Student: The target is a conjugal transfer protein from the Bacillus cereus group, possibly just one domain: MSLEQAQEFINSYLAAGIATFNNRDIKYVKTFIEPNSAELKNISDYLVTLEKKGIKEDLIGADVLNVSKVSENVYNINVFSKYNISFNNGETKRFQSYNVVYQVVQKNNSILLRKNVKEDLVEKRDL

The starting nanobody, numbered sequentially, is: QVQLQESGGGLVQPGGSLRLSCAASGTDLDIYSNGWYRQAPGKERELVASILRFGRPNYAESVEGRFTISRDNVKNTLYLQMNSLKPEDTAMYYCRDTWEDSWGQGTQVTVSS

Structure prediction before any mutation:
């Protein structure tokens, strides 16, 4: 898996994730994730939290920092990503950035998310 | 203002158990990832266990199978159940919340006979 392939997948996956989070609807991200994955249930549960807290997210940008092979067809993608986050129905806004490691499976030209491996906060600023 | 207060540390014999608590105020622990870190004398602070915001718990290799992280969203409290404790687990234990980028003051765990 090249950096370019990983970057293209991450751009599409995170955009679908934003649509999922902001619309509270798993359908936008479901096709990016391995079928029958525990991550689908975990994301669905998180949508309840987002609705309760009135959270919406805007992706500012995401850069793939590196790709490492875990095993045959399995890769870890290390991503630096930046978000503007609103809560209390838009009354409060923050900037946050993260390093996140995504584990993916690649077969032929198809890439699917398996799981998030690690999430590290890099920066938080009130806006 | 954000406050994270750890408790539950102490002196315990090898093979014993402790349960750490981290009570949070001024932040909600269920929004983003949070976790437990530890620092032994002369060593760098290391991740012990974390709950990802919509993922399963993640553990350091040295504690896998012995420690269990959990969160009570009603009490806004993060827990670390530590079983089969070893002298190597002796350290100051800290909780961290990534929504507010906050750390607790720490609670000492000492495992010795």
């Amino acid at each position: 898996m090249s950096l370019e392939q990983a970057q293209e997948f991450i751009n599409s996956y995170l955009a679908a994730g934003i649509a999922t989070f902001n619309n509270r609807d798993i359908k936008y991200v479901k096709t990016f994730i391995e079928p029958n994955s525990a991550e689908l249930k975990n994301i669905s549960d998180y949508l309840v939290t987002l609705e309760k807290k009135g959270i919406k997210e805007d992706l500012i940008g995401a850069d793939v920092l590196n790709v490492s092979k875990v095993s045959e067809n399995v890769y870890n993608i290390n991503v630096f990503s930046k978000y503007n986050i609103s809560f209390n129905n838009g009354e409060t806004k923050r900037f946050q950035s993260y390093n996140v490691v995504y584990q993916v499976v690649q077969k032929n030209n198809s890439i699917l998310l398996r799981k998030n491996v690690k999430e590290d906060l890099v920066e938080k600023r009130d806006l | 203002q954000v406050q994270l207060q750890e408790s539950g540390g102490g002196l315990v014999q090898p093979g014993g158990s402790l349960r750490l608590s981290c009570a949070a105020s001024g932040t909600d622990l269920d929004i983003y990832s949070n976790g437990w870190y530890r620092q032994a004398p002369g060593k760098e602070r290391e991740l012990v266990a974390s709950i990802l915001r919509f993922g399963r718990p993640n553990y350091a290799e040295s504690v896998e199978g012995r420690f269990t992280i959990s969160r009570d969203n009603v009490k806004n409290t993060l827990y670390l159940q530590m079983n089969s404790l070893k002298p190597e687990d002796t350290a100051m234990y800290y909780c961290r919340d990534t929504w507010e980028d906050s750390w607790g003051q720490g609670t000492q765990v000492t495992v010795s006979s």

Tutor: The structures and binding changes we discuss are computed predictions, not experimental observations.

Student: What happens with I31T, S33R, L52S and G55E?

Tutor: In CDR1, Ile31 touches target Lys53 and hydrogen-bonds through its backbone to Tyr46, while Ser33 grazes target Glu119. In CDR2, Leu52 rests on target Asn116 and Glu119, and Gly55 brushes Glu39 and Asn42. Predicted binding is greatly reduced, with no reliable placement on the target. Trading two hydrophobic side chains for small polar ones may contribute.

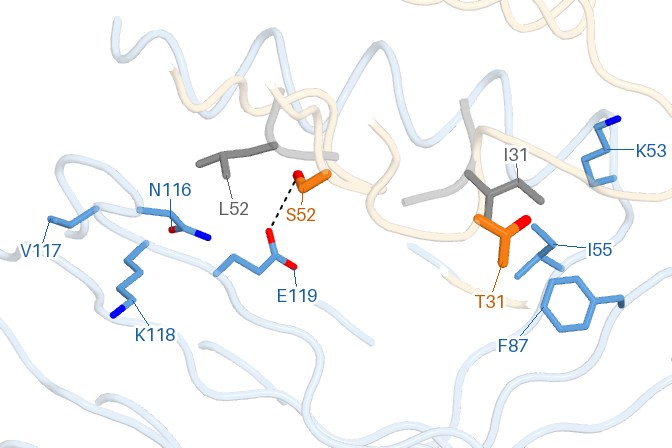
I31T and L52S near target Lys53, Asn116 and Glu119, with old side chains gray, new ones orange and target residues blue. In every panel, a dashed line is a polar contact in that particular model; only those that persist from model to model count as bonds in the text.

Student: And R56S alone?

Tutor: Arg56, in CDR2, sits close to the target's similarly charged Lys115. The substitution is expected to help, and this variant becomes the parent sequence. Ser56 only skims target Glu39 and Asn42, so the benefit probably comes from relieving repulsion.

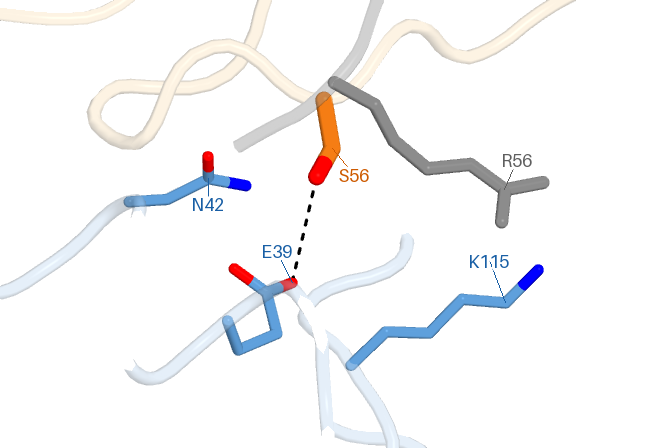
R56S beside target Glu39, Asn42 and Lys115.

Student: How about D28E, L52P, F54L and E100L?

Tutor: Asp28 forms a salt bridge with target Lys53, as CDR3's Glu100 does with target Arg94. Leu52 lies along the target strand from Asn116 to Glu119, and Phe54 nestles against target Phe21, Ile43 and Tyr46. This variant scores below the parent sequence. Glu28 adds a bridge to target Lys52, but Pro52 keeps only Glu119, Leu54 misses Phe21 and Leu100 cannot pair with Arg94. Those losses likely outweigh the gain.

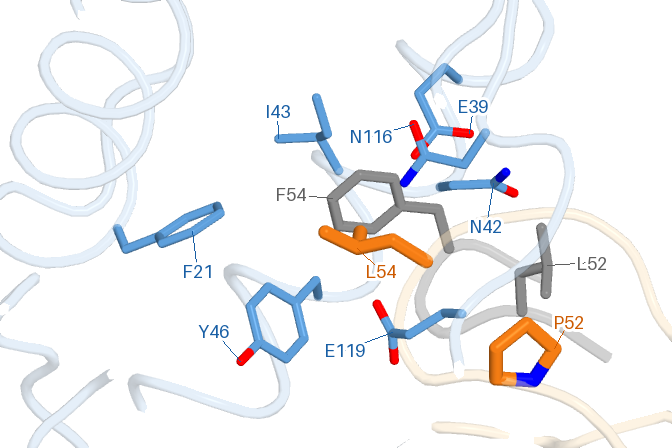
F54L and L52P near target Phe21, Tyr46 and Glu119.

Student: What do R53K, N58Q, W99N and D101E do?

Tutor: Arg53 touches target Phe21 and Tyr46, with a backbone hydrogen bond to Glu119, and Asn58 grazes target Val117. In CDR3, Trp99 contacts target Ile55, Ile85, Phe87, Arg94 and Gln96, while Asp101 meets target Leu121. The set is predicted to diminish binding sharply, and no dependable complex emerges. Losing tryptophan's broad ring is one plausible cause.

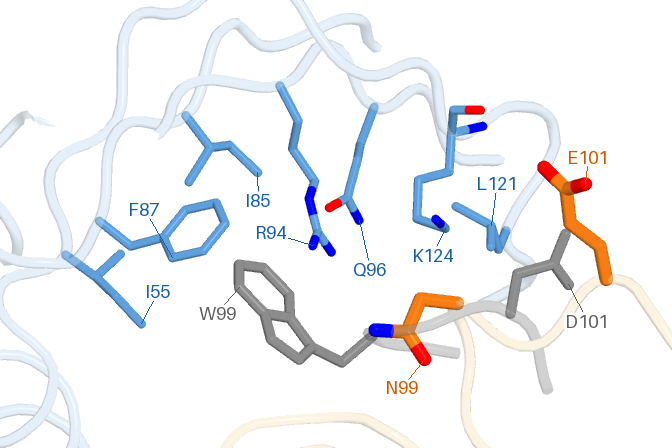
W99N and D101E, overlaid on the parent's pose, near target Phe87, Arg94 and Leu121.

Student: Suppose we take I31W, S33R, R53F and F54V?

Tutor: Ile31 touches target Lys53, Ser33 skims target Glu119, and Arg53 and Phe54 share the target's Phe21 and Tyr46. The variant scores far below the parent sequence, with its position unresolved. Added bulk in CDR1 or the reshaped CDR2 could be responsible.

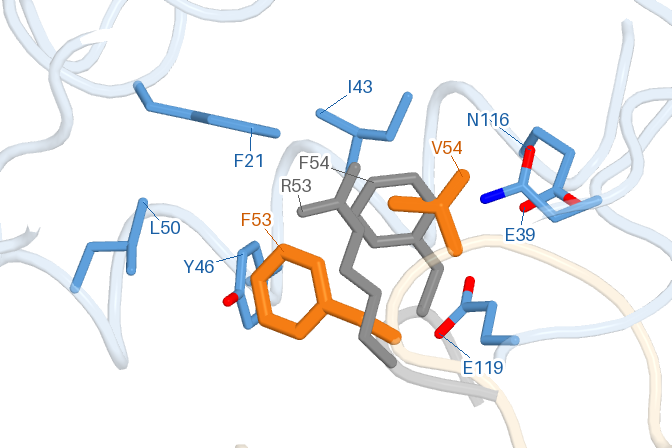
F54V and R53F, overlaid on the parent's pose, near target Phe21, Ile43 and Tyr46.

Student: What about D28Q, R53Q, F54H and D101Y?

Tutor: Asp28 pairs with target Lys53, Arg53 and Phe54 lean on the target's aromatic patch, and Asp101 touches target Leu121. These substitutions are expected to hurt badly. The model finds no convincing arrangement; the missing Asp28 charge and more polar ring at 54 are possible factors.

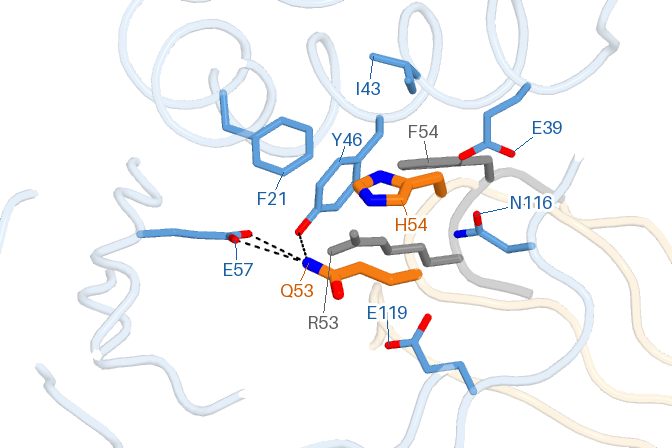
F54H and R53Q near target Phe21, Tyr46 and Glu119.

Student: And F54R by itself?

Tutor: Besides covering target Phe21, Ile43 and Tyr46, Phe54 makes a backbone hydrogen bond to Asn42. Predicted binding is reduced. Arg54 keeps Phe21 and Tyr46 and gains a salt bridge to target Glu57, but the nanobody shifts. Ile31 loses its bond to target Tyr46, Tyr32 leaves target Tyr98 and Leu52 leaves target Asn116, which may cost more than the new contacts return.

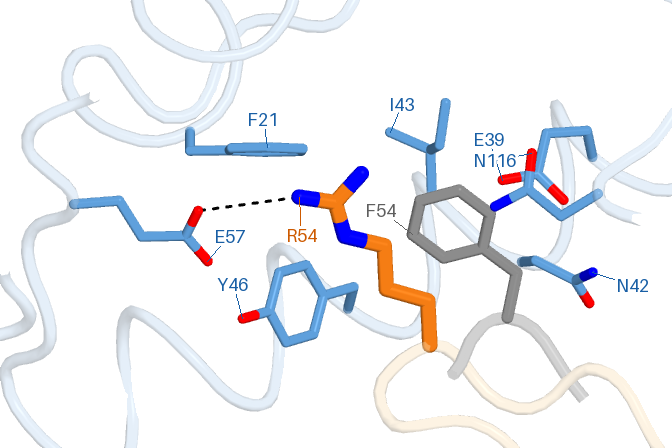
F54R among target Phe21, Tyr46 and Glu57.

Student: How do D28L, Y32I, S56H and T98L fare?

Tutor: Asp28 bridges to target Lys53, Tyr32 rests on target Tyr98, Ser56 brushes target Glu39 and Asn42, and Thr98 touches target Leu121. This variant scores well below the parent sequence and has no trustworthy placement. Removing both a charge pair and an aromatic contact might explain that.

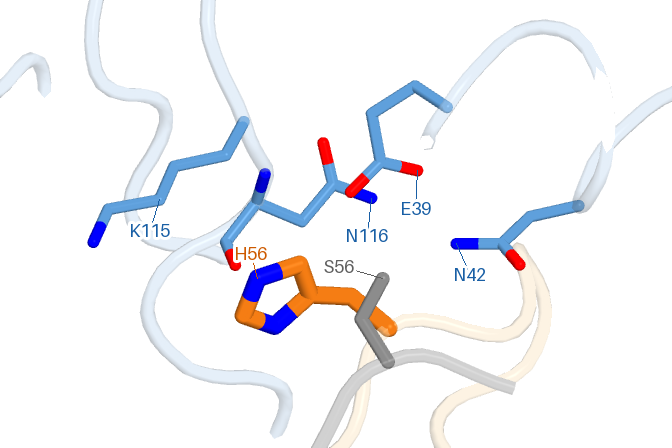
S56H near target Glu39, Asn42 and Lys115.

Student: What if D28L comes with S33E, L52F and T98P?

Tutor: Asp28 and Thr98 meet target Lys53 and Leu121, respectively, while Ser33 and Leu52 both border target Glu119. Predicted binding is much reduced, leaving the complex uncertain. Glu33 could repel Glu119, and proline could distort CDR3, but neither is examined alone.

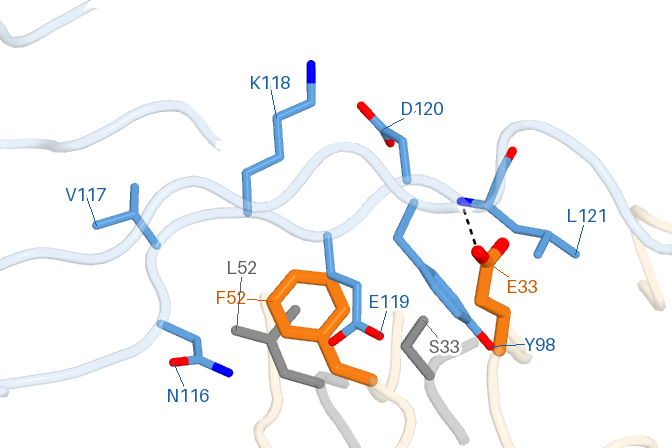
L52F and S33E beside the target stretch from Asn116 to Leu121.

Student: And Y32N, S33A, L52I and W99Y?

Tutor: Tyr32 contacts target Tyr98, Ser33 and Leu52 adjoin target Glu119, and Trp99 spreads over the surface around target Phe87. Together these are expected to hurt considerably. No clear binding mode appears, perhaps because two large aromatic side chains shrink at once.

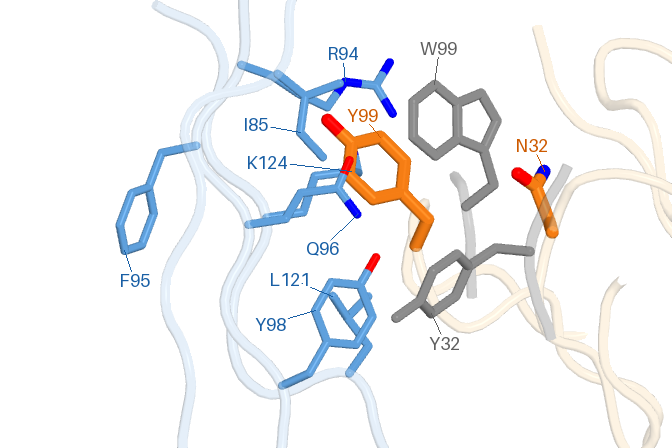
W99Y and Y32N, overlaid on the parent's pose, near target Arg94, Gln96 and Tyr98.

Student: What comes of D30E, L52M, F54R and N58S?

Tutor: Asp30 hardly reaches target Tyr46 and Thr49, and Asn58 hardly reaches target Val117. Leu52 follows the target's Asn116 strand, and Phe54 occupies its aromatic patch. The combination is predicted to boost binding and becomes the parent sequence.

The nanobody shifts, and the longer Glu30 bridges to target Lys52 and Lys53 and hydrogen-bonds to Thr49. Met52 keeps the strand contacts, while Ser58 bonds to the target's Val117 backbone. Arg54 pairs with target Glu57 and bonds to Tyr83. Since F54R alone scores lower, its companions seem to matter, though none can be singled out.

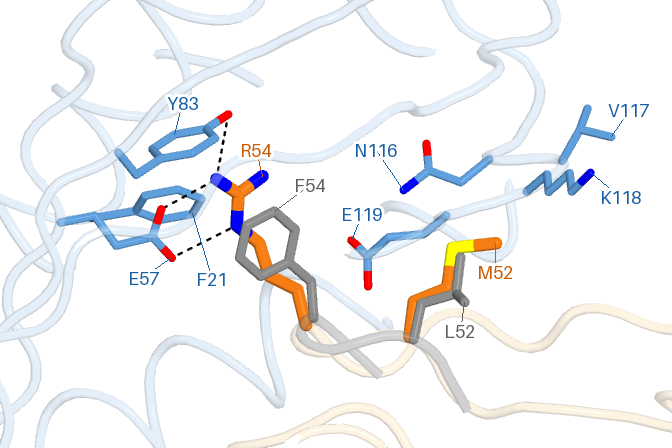
F54R and L52M near target Glu57, Tyr83 and Val117, with the old binder overlaid on the new pose.

Student: What about E30K, I31V, R53S and P57M?

Tutor: Glu30 pairs with target Lys52 and Lys53, and Ile31 touches target Lys53 and Phe87. Arg53 now bridges to target Glu57 and lies on Tyr98, while Pro57 skims target Asn42 and Asn116. The variant scores far below the parent sequence, without a settled orientation. Plausibly, Lys30 turns attraction into repulsion while Ser53 gives up another charge pair.

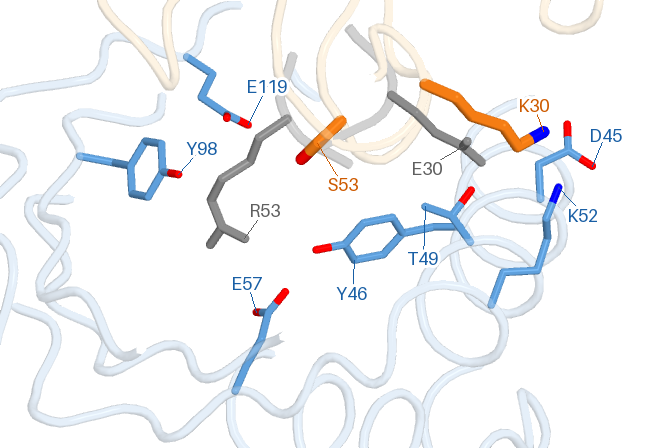
R53S and E30K near target Lys52, Glu57 and Tyr98.

Student: Does I31L alone matter?

Tutor: Ile31 sits against target Lys53 and Phe87. The substitution is expected to hurt. Leu31 keeps both and adds target Ile55, so its own contacts don't explain the result. The cost may lie elsewhere: Tyr32 loses a hydrogen bond to target Arg94, Met52 leaves target Val117 and Thr98 leaves target Leu121.

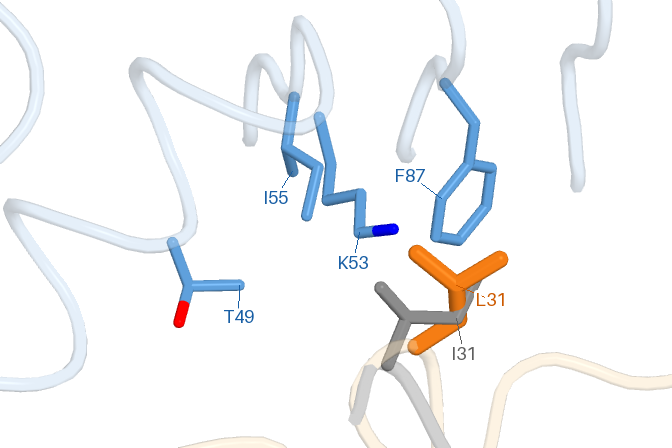
I31L beside target Lys53, Ile55 and Phe87.

Student: And E30F, Y32R, R53S and S58Y?

Tutor: Glu30 and Arg53 bridge to the target's lysines and Glu57, respectively. Tyr32 meets target Phe87 and Arg94, and Ser58 bonds to target Val117. Predicted binding is reduced. In a shifted complex, Arg32 pairs with target Glu119, Tyr58 touches target Lys118 and Ser53 touches target Tyr46, while Phe30 only grazes target Thr49. These contacts apparently fail to replace the lost bridges.

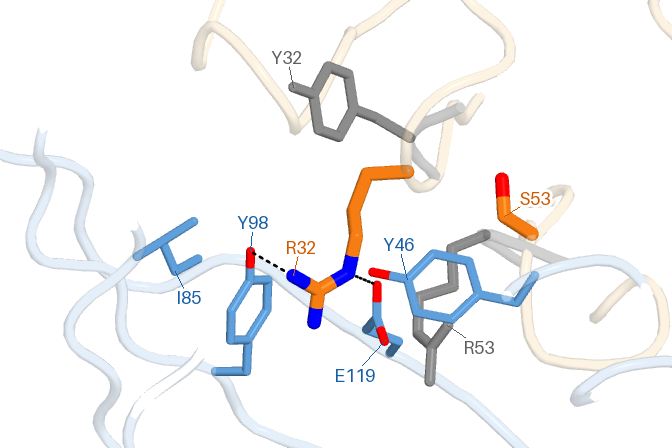
R53S and Y32R near target Tyr46, Tyr98 and Glu119, with the old binder overlaid on the new pose.

Student: What does S56D do?

Tutor: In this parent sequence, Ser56 hydrogen-bonds to target Glu39 and Asn116. The substitution is predicted to diminish binding severely, and the model cannot place the nanobody reliably. Aspartate probably repels Glu39 where serine could donate a hydrogen bond. With arginine also scoring below serine earlier, this spot seems to suit a small, neutral side chain.

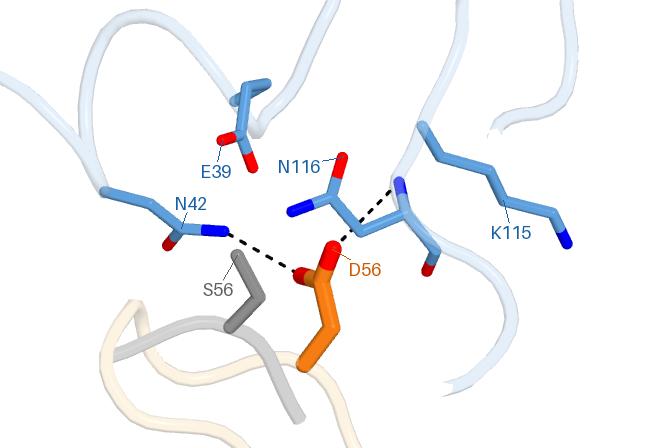
S56D near target Glu39, Lys115 and Asn116.

Student: How about M52F, G55S, S56A and T98Y?

Tutor: Met52 runs along the target's Asn116 strand, Gly55 brushes target Asn42, Ser56 bonds to target Glu39 and Asn116, and Thr98 touches target Leu121. Predicted binding is strongly reduced, with no credible docking. Alanine lacks serine's hydroxyl, and the new rings may crowd the interface.

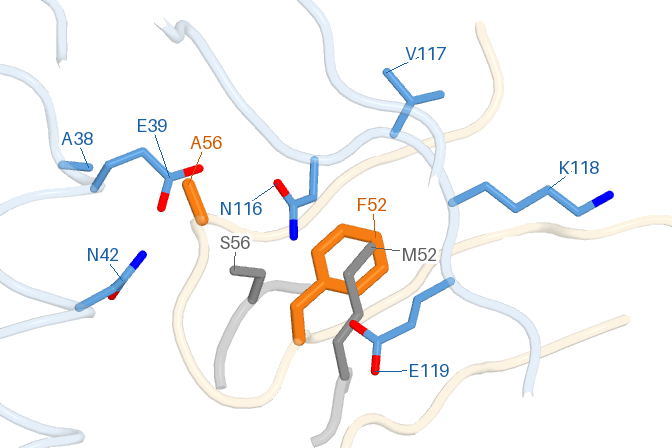
M52F and S56A near target Glu39, Asn116 and Glu119.

Student: What happens with I31L, Y32R, S33P and T98S?

Tutor: Ile31 and Tyr32 share target Phe87, with Tyr32 also bonding to target Arg94. Ser33 skims target Glu119, and Thr98 rests on target Leu121. This variant scores above the parent sequence and replaces it.

Pro33 sits against target Tyr98 and Glu119, and Arg53 gains a hydrogen bond to target Tyr83. Yet Leu31 keeps only target Lys53, Ser98 hardly reaches Leu121, and Arg32 lies near the like-charged Arg94. Proline may fill space and stiffen CDR1, but the contacts only partly explain the result.

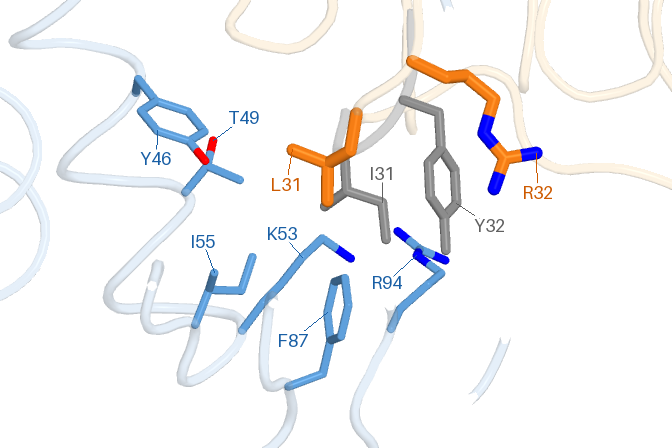
I31L and Y32R near target Lys53, Phe87 and Arg94.

Student: And E30D, R53K, R54W and W99N?

Tutor: Glu30, Arg53 and Arg54 pair with target Lys53, Glu119 and Glu57, respectively. Trp99 covers target Arg94, Gln96, Leu121 and Lys124. The set is expected to hurt greatly. Asp30 keeps its bridge, Lys53 of the binder switches to target Glu57, and Trp54 fills the target's aromatic patch. However, Asn99 holds only target Lys124, and target Tyr98 loses binder residues 33 and 53, which likely contributes.

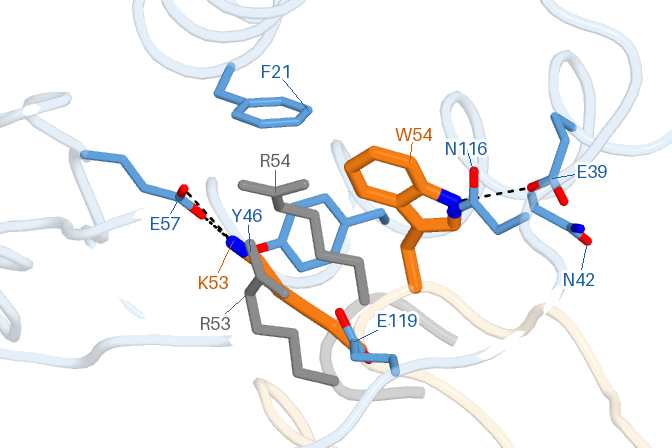
R54W and R53K near target Phe21, Tyr46, Glu57 and Glu119.

Student: What about L31I, R53A, S56D and S58K?

Tutor: Leu31 touches target Lys53, and Arg53 engages target Tyr83, Tyr98 and Glu119. Ser56 and Ser58 bond to target Glu39 and Val117, respectively. The variant scores far below the parent sequence, and its placement is unreliable. S56D is already damaging alone in the previous parent, and removing Arg53's side chain may compound that.

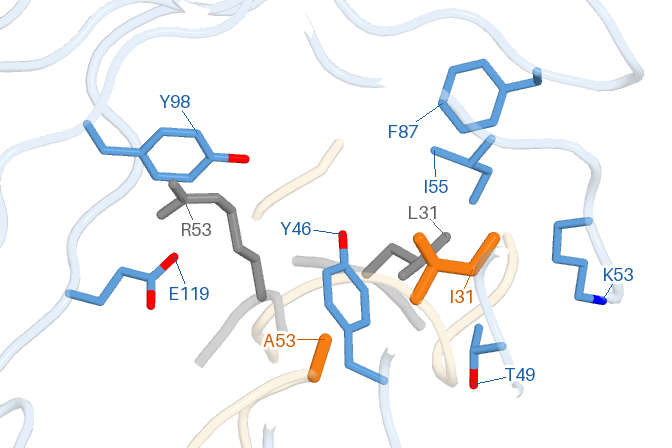
L31I and R53A near target Lys53, Tyr98 and Glu119.

Student: Which design comes out best overall?

Tutor: The one carrying D30E, I31L, Y32R, S33P, L52M, F54R, R56S, N58S and T98S. It scores far above the start, with a confidently modelled interface: QVQLQESGGGLVQPGGSLRLSCAASGTDLELRPNGWYRQAPGKERELVASIMRRGSPSYAESVEGRFTISRDNVKNTLYLQMNSLKPEDTAMYYCRDSWEDSWGQGTQVTVSS

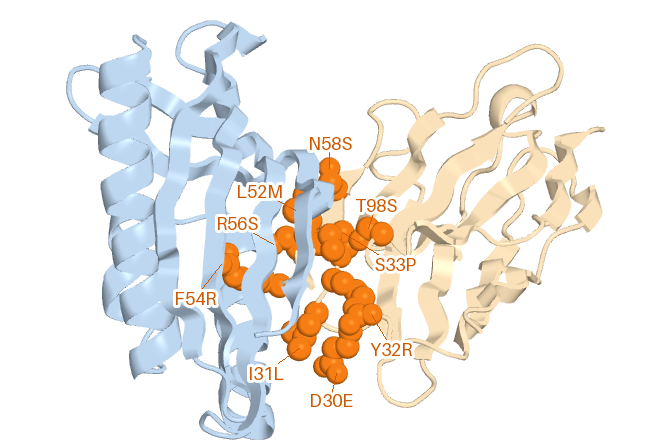
The whole final complex, with the target pale blue, the binder pale orange and side chains that differ from the start as orange spheres.

Student: So what does this target want from a binder?

Tutor: The predictions favor an interface centered on CDR2. Arg53 combines charge, hydrogen bonding and packing at target Glu119, Tyr83 and Tyr98. Arg54 lies across target Phe21 and Tyr46 and pairs with Glu57, though it scores well only alongside other substitutions. Position 52 suits a flexible hydrophobic side chain such as methionine, and small hydroxyls at 56 and 58 reach target Glu39 and the Val117 backbone.

On the flanks, they favor an acid at binder position 30 facing target Lys53, proline at 33 against target Tyr98, and tryptophan at 99 over target Arg94, Gln96, Leu121 and Lys124.

The clearest things to avoid are aspartate or arginine at 56, and F54R or I31L without supporting changes. Every variant replacing Arg53 or Trp99 also scores lower, so both look worth keeping, although neither is ever changed alone.